Designing a minibinder against geranylgeranylglyceryl phosphate synthase

Target, geranylgeranylglyceryl phosphate synthase: MAGKVWKYITEKLETDGACHFSLLDPDPLSTRIENIVEIAHLAEKAGSDAIMIGGSTIFGVIDDACEKICDAVDIPTILFPGNITGVTENADAMFFMTLLNSTNPYYIIGAQALAAPKIKLMGLETIPMAYLIVAPGKTAAWVGDAKPFPRDKPKLPAMYAIAAELLGMKLVYLEAGSGAEGGGVPLEMIETVSKYIDIPVITGGGFNDEKSVVAAIEAGASIVVQGTYLEKHVQGDQGAELAKIIKGLKKAGAKRV

Starting minibinder: PSEEEKKARRDLLTDEERQAVIAAEREFLAAAPAIFSDPKGELSEEQRQGIASFKNWLDNYRY

Predicted structure:
Amino acid sequence: MAGKVWKYITEKLETDGACHFSLLDPDPLSTRIENIVEIAHLAEKAGSDAIMIGGSTIFGVIDDACEKICDAVDIPTILFPGNITGVTENADAMFFMTLLNSTNPYYIIGAQALAAPKIKLMGLETIPMAYLIVAPGKTAAWVGDAKPFPRDKPKLPAMYAIAAELLGMKLVYLEAGSGAEGGGVPLEMIETVSKYIDIPVITGGGFNDEKSVVAAIEAGASIVVQGTYLEKHVQGDQGAELAKIIKGLKKAGAKRV
Amino acid sequence: PSEEEKKARRDLLTDEERQAVIAAEREFLAAAPAIFSDPKGELSEEQRQGIASFKNWLDNYRY
Repeated sequence: MAGKVWKYITEKLETDGACHFSLLDPDPLSTRIENIVEIAHLAEKAGSDAIMIGGSTIFGVIDDACEKICDAVDIPTILFPGNITGVTENADAMFFMTLLNSTNPYYIIGAQALAAPKIKLMGLETIPMAYLIVAPGKTAAWVGDAKPFPRDKPKLPAMYAIAAELLGMKLVYLEAGSGAEGGGVPLEMIETVSKYIDIPVITGGGFNDEKSVVAAIEAGASIVVQGTYLEKHVQGDQGAELAKIIKGLKKAGAKRV
Repeated sequence: PSEEEKKARRDLLTDEERQAVIAAEREFLAAAPAIFSDPKGELSEEQRQGIASFKNWLDNYRY
């Protein structure tokens, strides 16, 4: 049975043609939870379709942070865990992701096996997701022991995406890494990957303006994720530029509906 | 999600199924260091913290 959050996402994609997800990292060493809660509210107001919550390694903090974020918005909250300790009941769903281009089986399936019984006991909705790291990959590649895909070889991640689809995964995440120079995953790569599969392409890392977000959608992405942009900018203009970005994304998405 | 929704999600398992999963997880967590260690028998810090976190969560899990 398809879960409630996945059904919401598929219906939004059918209606709007594209989605915007806002990635928050409630790291108390980086910012106060009140700032994260305000950013979540502003992202929803700007038209973001869901909140993604990056995992924290600090036990107990993730539960409280997720509860406060969830209380601030009506759109779904979806865990996007950086490690297996980022699992809590205080979210609507979890991206149950596997880093397919890792060289370490722990990041392909081992960590998932460790976390799976807890998730099953919680009854938390999981959304199976292939996580593919494209050069430079940055911290994500280092943490996950990834062999990042070369930016000029779009067929390589496309073959992995086909495998993910055949394995029954619901979507494919193309990750360039936070702060990636060059403005995200190459457009040709997004185009090639999306051409070979029928499941949605979601992409993040390095998207900082309307032009880059719209270009990703036009190239074939269904979902664009922004995180660092929100942390740095959304409070300063009360989400005004984010609203413009999302409106442009939705306009681009509408052309495919 | 509400407390009612979280409870409804946990109740997707019967009591018997829940106890079976709990027992299996305890056994798996005890074996996890050997399963996931590198060739030198070492775990990464992330692996150690994760295993400890799940043991602690399971010890405090109430149903």

All structures and binding outcomes here are a computer model's predictions, not measurements.

1. Problem: R9, in the binder's first helix, hydrogen-bonds to the target backbone at E89 and A91 and rests against G123. What does the replacement R9F do? Solution: Predicted binding is greatly reduced, and the starting design is kept. The variant cannot be placed reliably on the target. Phenylalanine has no side-chain donor for those backbone hydrogen bonds, which probably accounts for the loss.

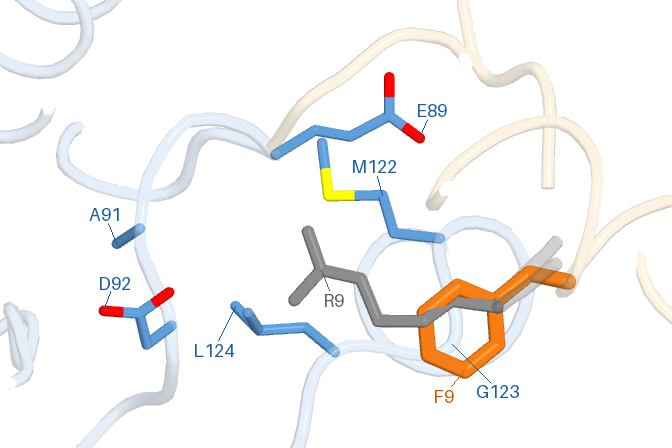
R9F laid onto the earlier design's pose, with the old side chain in gray, the new one in orange and target residues, including E89, A91 and G123, in blue. Dashes in these pictures mark polar contacts in a single prediction; the text counts only contacts that most of the models share.

2. Problem: E25, in the binder's second helix, lies against the target's P117. How does E25L fare beside this nonpolar ring? Solution: The modelled interface deteriorates relative to the starting design, and the variant's position is uncertain. Exchanging the charge for a branched aliphatic group is apparently not enough to make a good fit here.

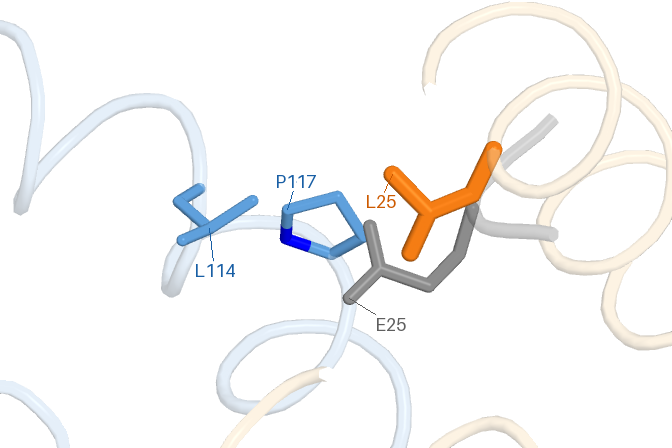
E25L beside target residues L114 and P117.

3. Problem: R10, in the binder's first helix, forms a salt bridge with the target's E89 and packs against both E89 and M122. What follows from R10Y? Solution: Predicted binding is reduced, and no dependable arrangement of the two chains emerges. Tyrosine offers packing surface but no positive charge, so the likely cost is the pairing with the target's glutamate.

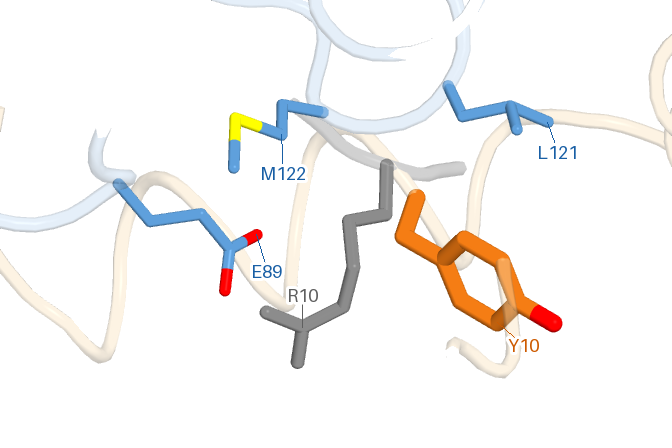
R10Y superimposed on the earlier design's pose, near target residues E89, L121 and M122.

4. Problem: I51, in the binder's third helix, only grazes the target's L114. What happens with the longer, more flexible side chain of I51M? Solution: The modelled interface deteriorates, leaving the variant's placement in doubt. So light an original contact does not explain the result.

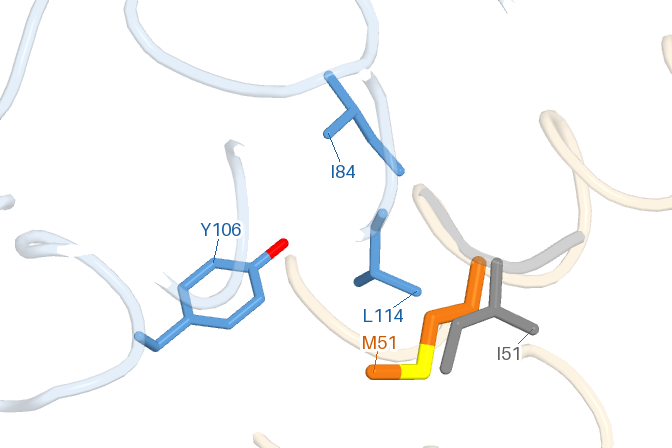
I51M with target residues I84, Y106 and L114.

5. Problem: P1, in the loop that begins the binder, sits against the target's N90 and A91. How does P1Y compare with the starting design? Solution: It reduces predicted binding. The new contacts cannot be read with confidence, but a large aromatic group may fit this target loop less well than the compact proline ring.

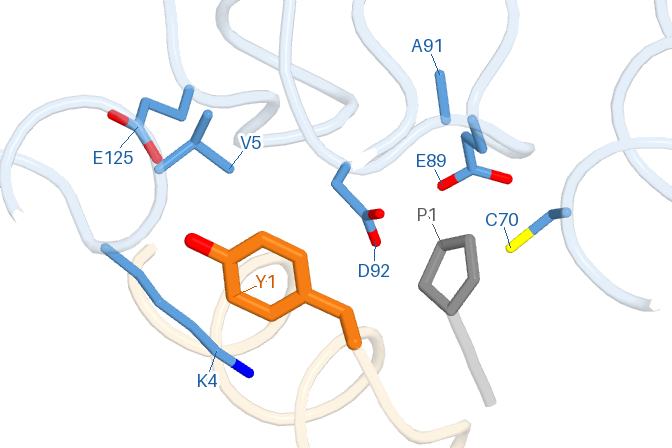
P1Y laid onto the earlier design's pose, near target residues K4, E89, A91 and D92.

6. Problem: Y61, in a loop at the binder's other end, touches the target's L121 and hydrogen-bonds to its backbone. What is the effect of Y61M? Solution: The modelled interface deteriorates, and the variant has no well-defined position. Methionine could pack against a leucine, but it lacks both the ring and the hydroxyl, and either might matter in this design.

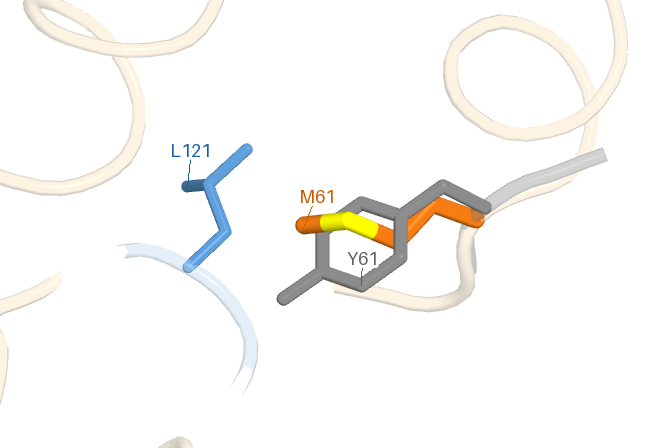
Y61M next to the target's L121.

7. Problem: Y61E puts an acidic side chain in place of the same binder tyrosine, with its packing and hydrogen bond to the target's L121. How does this variant do? Solution: Predicted binding is reduced, again without a trustworthy placement. Charged glutamate cannot donate a side-chain hydrogen bond and is a poor partner for leucine, so it plausibly fills neither of the tyrosine's roles.

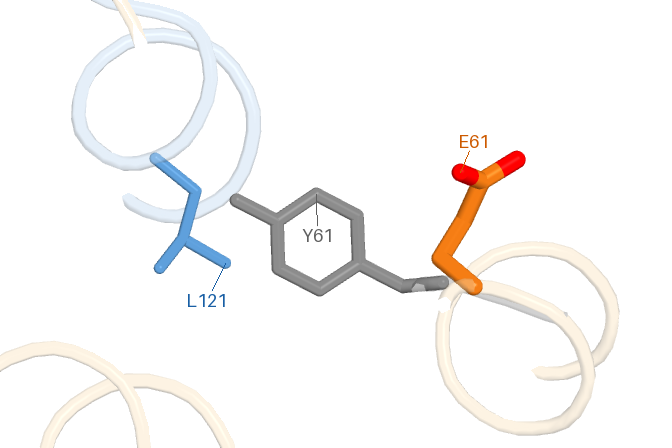
Y61E next to the target's L121.

8. Problem: The binder's R9 contacts the target's G123 and bonds to the backbone of E89 and A91. What does R9L, with a smaller, aliphatic side chain, produce? Solution: The modelled interface deteriorates sharply, and the model cannot settle where the variant sits. Leucine and phenylalanine differ in shape yet fare alike, which suggests that arginine's long reach and hydrogen-bonding tip are what count.

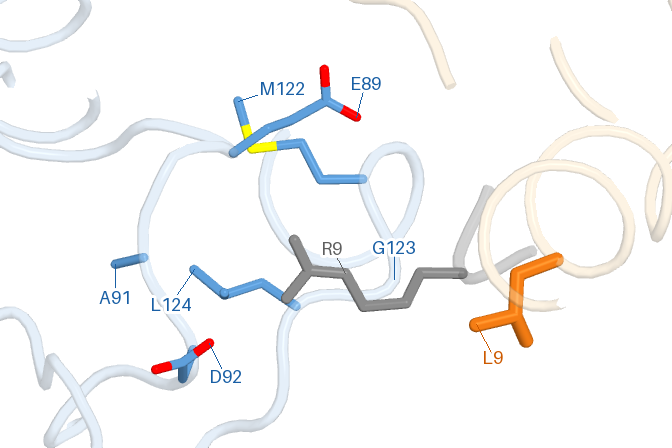
R9L superimposed on the earlier design's pose, near target residues E89, A91 and G123.

9. Problem: Q47, in the binder's third helix, leans on the target's Y106. What comes of Q47M? Solution: Predicted binding is essentially unchanged, and the starting design remains the best design so far. Methionine keeps the Y106 contact and reaches the target's L114, while the binder's F36 loses its contact with Y106. The gain and the loss may cancel.

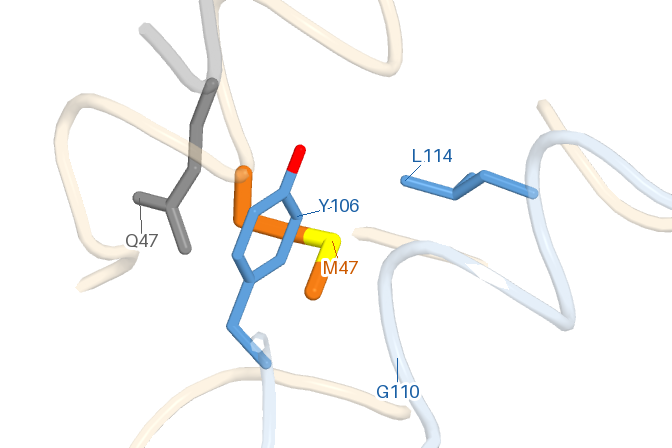
Q47M among target residues Y106, G110 and L114.

10. Problem: V21, in the binder's second helix, nestles among the target's P117, K120 and L121. Where does V21S lead? Solution: Predicted binding is reduced, and the variant's contacts are uncertain. Proline, leucine and the stem of lysine present a hydrocarbon surface, which the smaller, polar serine probably covers less well than valine.

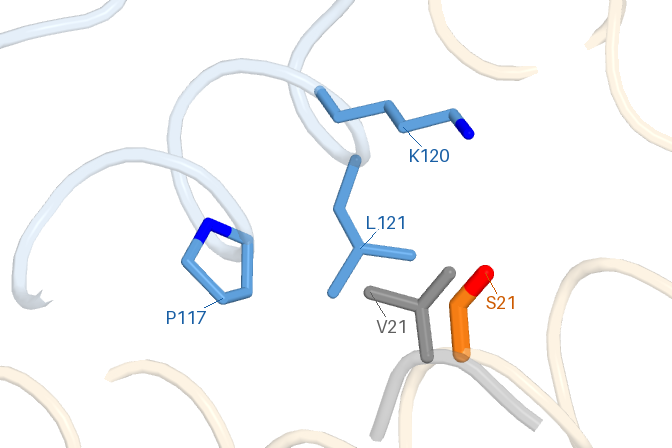
V21S facing target residues P117, K120 and L121.

11. Problem: The binder's E25 rests on the target's P117. What happens when E25F puts an aromatic ring there? Solution: The modelled interface improves greatly, and this variant becomes the best design so far. F25 packs against the target's K118 as well as P117. Elsewhere, the binder's R18 and Y61 lose contact with the target's L121, including the Y61 hydrogen bond, so these contacts seem dispensable in this variant. Since leucine at position 25 reduces predicted binding, the likely advantage is a broad, flat ring that spans the proline and the lysine's stem, beyond hydrophobicity alone.

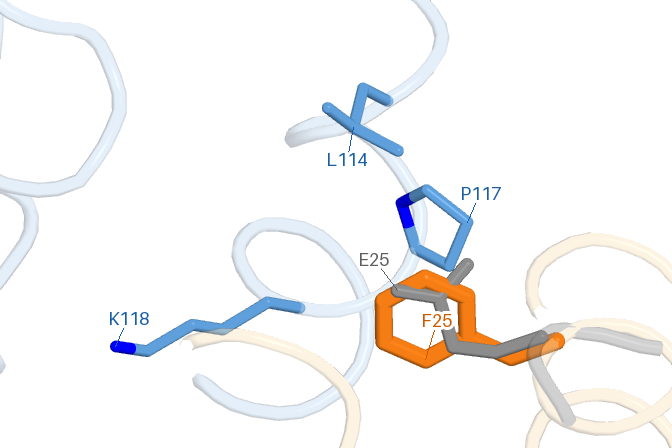
E25F with target residues L114, P117 and K118.

12. Problem: In the design carrying E25F, F54 of the third helix contacts the target's I84, T85, L114, A115 and K118. What does F54M change? Solution: Predicted binding stays about level, and F54 is retained. Methionine still meets T85, L114 and K118 but gives up I84 and A115, and the binder's F28 parts from the target's A113. A flexible nonpolar chain seems to preserve enough of the packing.

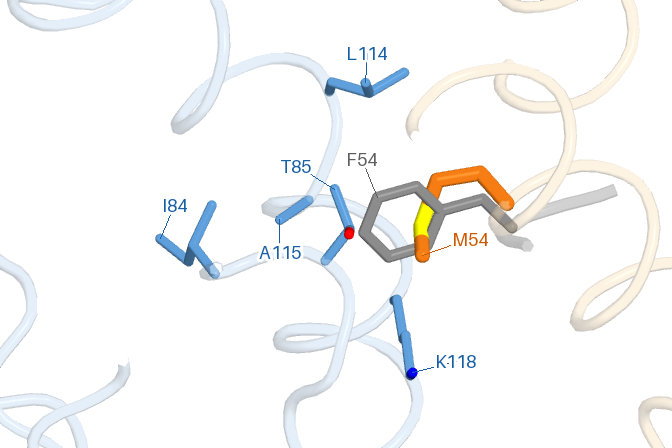
F54M among target residues I84, T85, L114, A115 and K118.

13. Problem: W57, in the binder's third helix, lies across the target's K118 and L121. How does W57Q compare with the best design so far? Solution: The modelled interface deteriorates. Glutamine hydrogen-bonds to K118, but the tryptophan's packing is gone, and the binder's E46 switches its hydrogen bond from the target's Y107 to N83. The new polar contact probably cannot make up for the surface that the large ring covers.

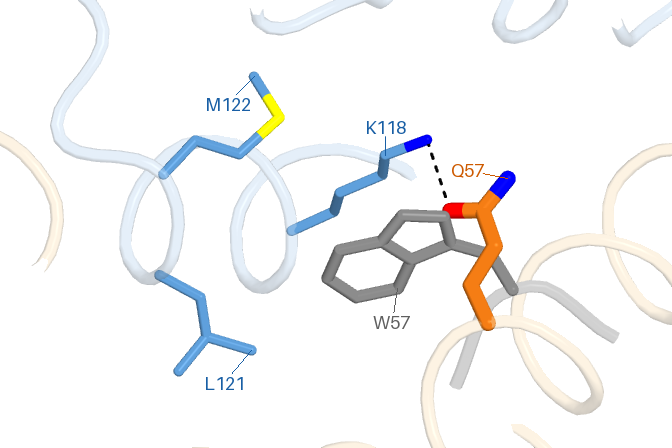
W57Q near target residues K118, L121 and M122.

14. Problem: A32, in the binder's second helix, makes only marginal contact with the target's L114. What results from the added bulk of A32V? Solution: Predicted binding is strongly reduced. Valine also just brushes L114, so the contacts offer no explanation. A beta-branched residue may crowd the binder's own core or weaken its helix, though this is conjecture.

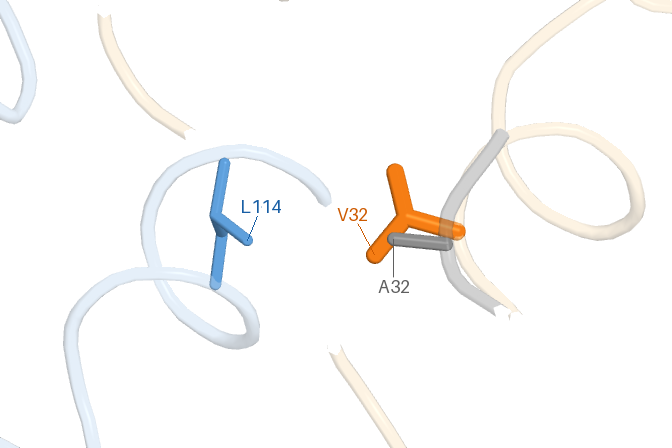
A32V beside the target's L114.

15. Problem: The binder's W57 packs against the target's L121 and positively charged K118. What does a negative charge, introduced by W57E, do here? Solution: The modelled interface deteriorates, and W57 stays. Glutamate touches K118 and forms a salt bridge with it, but no longer reaches L121. Meanwhile the binder's E46 gains contact with the target's N83 and loses its hydrogen bond to Y107. Together with W57Q, this suggests that broad nonpolar coverage is worth more here than a polar bond to the lysine.

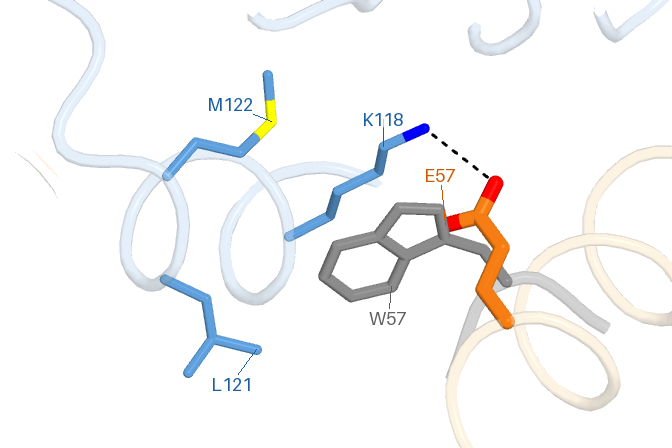
W57E near target residues K118, L121 and M122.

16. Problem: G50, in the binder's third helix, scarcely reaches the target's T85 and L114. What is the effect of adding a methyl group through G50A? Solution: Predicted binding is improved, and the best design so far now carries both E25F and G50A. Alanine lightly touches the target's T85, Y106 and L114, which explains little on its own. It may steady the helix, as alanine often does in place of glycine, or fill a small gap.

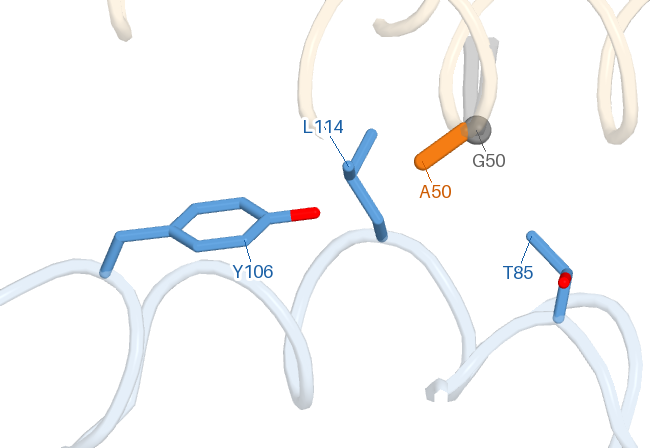
G50A with target residues T85, Y106 and L114.

17. Problem: With A50 one helical turn away, the binder's F54 still contacts the target's I84, T85, L114, A115 and K118. How does F54M fare in this setting? Solution: Predicted binding is much the same, and the replacement is not carried forward. Methionine keeps only L114 and K118, and the binder's S53 loses its contact with T85. Both F54M variants retain L114 and K118, which may be the main partners of this position.

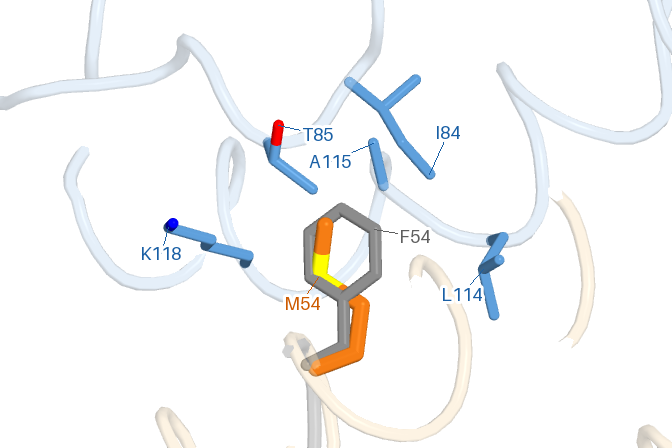
F54M shown with target residues I84, T85, L114, A115 and K118.

The best design overall carries E25F and G50A. Its predicted binding is greatly improved over the start, and its interface is modelled with confidence.

Final minibinder: PSEEEKKARRDLLTDEERQAVIAAFREFLAAAPAIFSDPKGELSEEQRQAIASFKNWLDNYRY

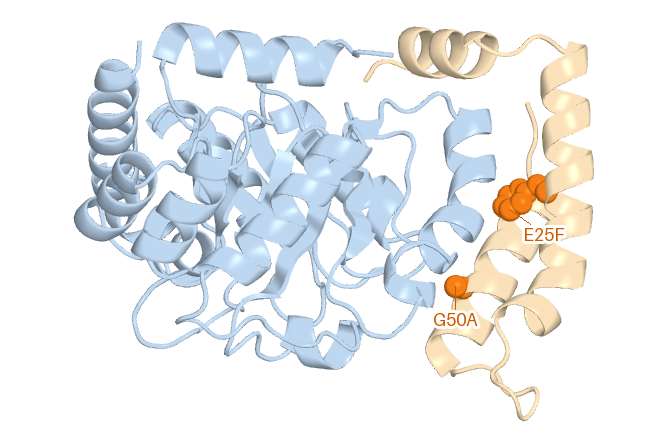
The whole final complex, with the target in pale blue, the binder in pale orange and the side chains introduced by E25F and G50A as orange spheres.

What does this target want from a binder? The predictions favor nonpolar, often aromatic, coverage of its helical surface from Y106 to M122. The binder's V21 and F25 meet the area around the target's P117, and W57 covers the target's K118, L121 and M122. Phenylalanine is favored at binder position 25, valine at 21 and tryptophan at 57, while 54 accepts either phenylalanine or methionine. The binder's F28 and F36 extend this coverage around the target's L114, although no variant tests them.

At the target's loop from E89 to A91, the predictions favor polar chemistry: arginine at binder position 9 for backbone hydrogen bonds, and at 10 for a salt bridge. They also favor compact residues at certain binder sites, with proline at 1 and alanine at 32 and 50.

The replacements to avoid most, as modelled, are nonpolar residues at binder position 9 and valine at 32. Also disfavored are tyrosine at 1 or 10, serine at 21, leucine at 25, methionine at 51 and, at least in the starting design, methionine or glutamate at 61. At 57, the predictions favor laying a ring along the target's K118 over trading that ring for a hydrogen bond or a salt bridge.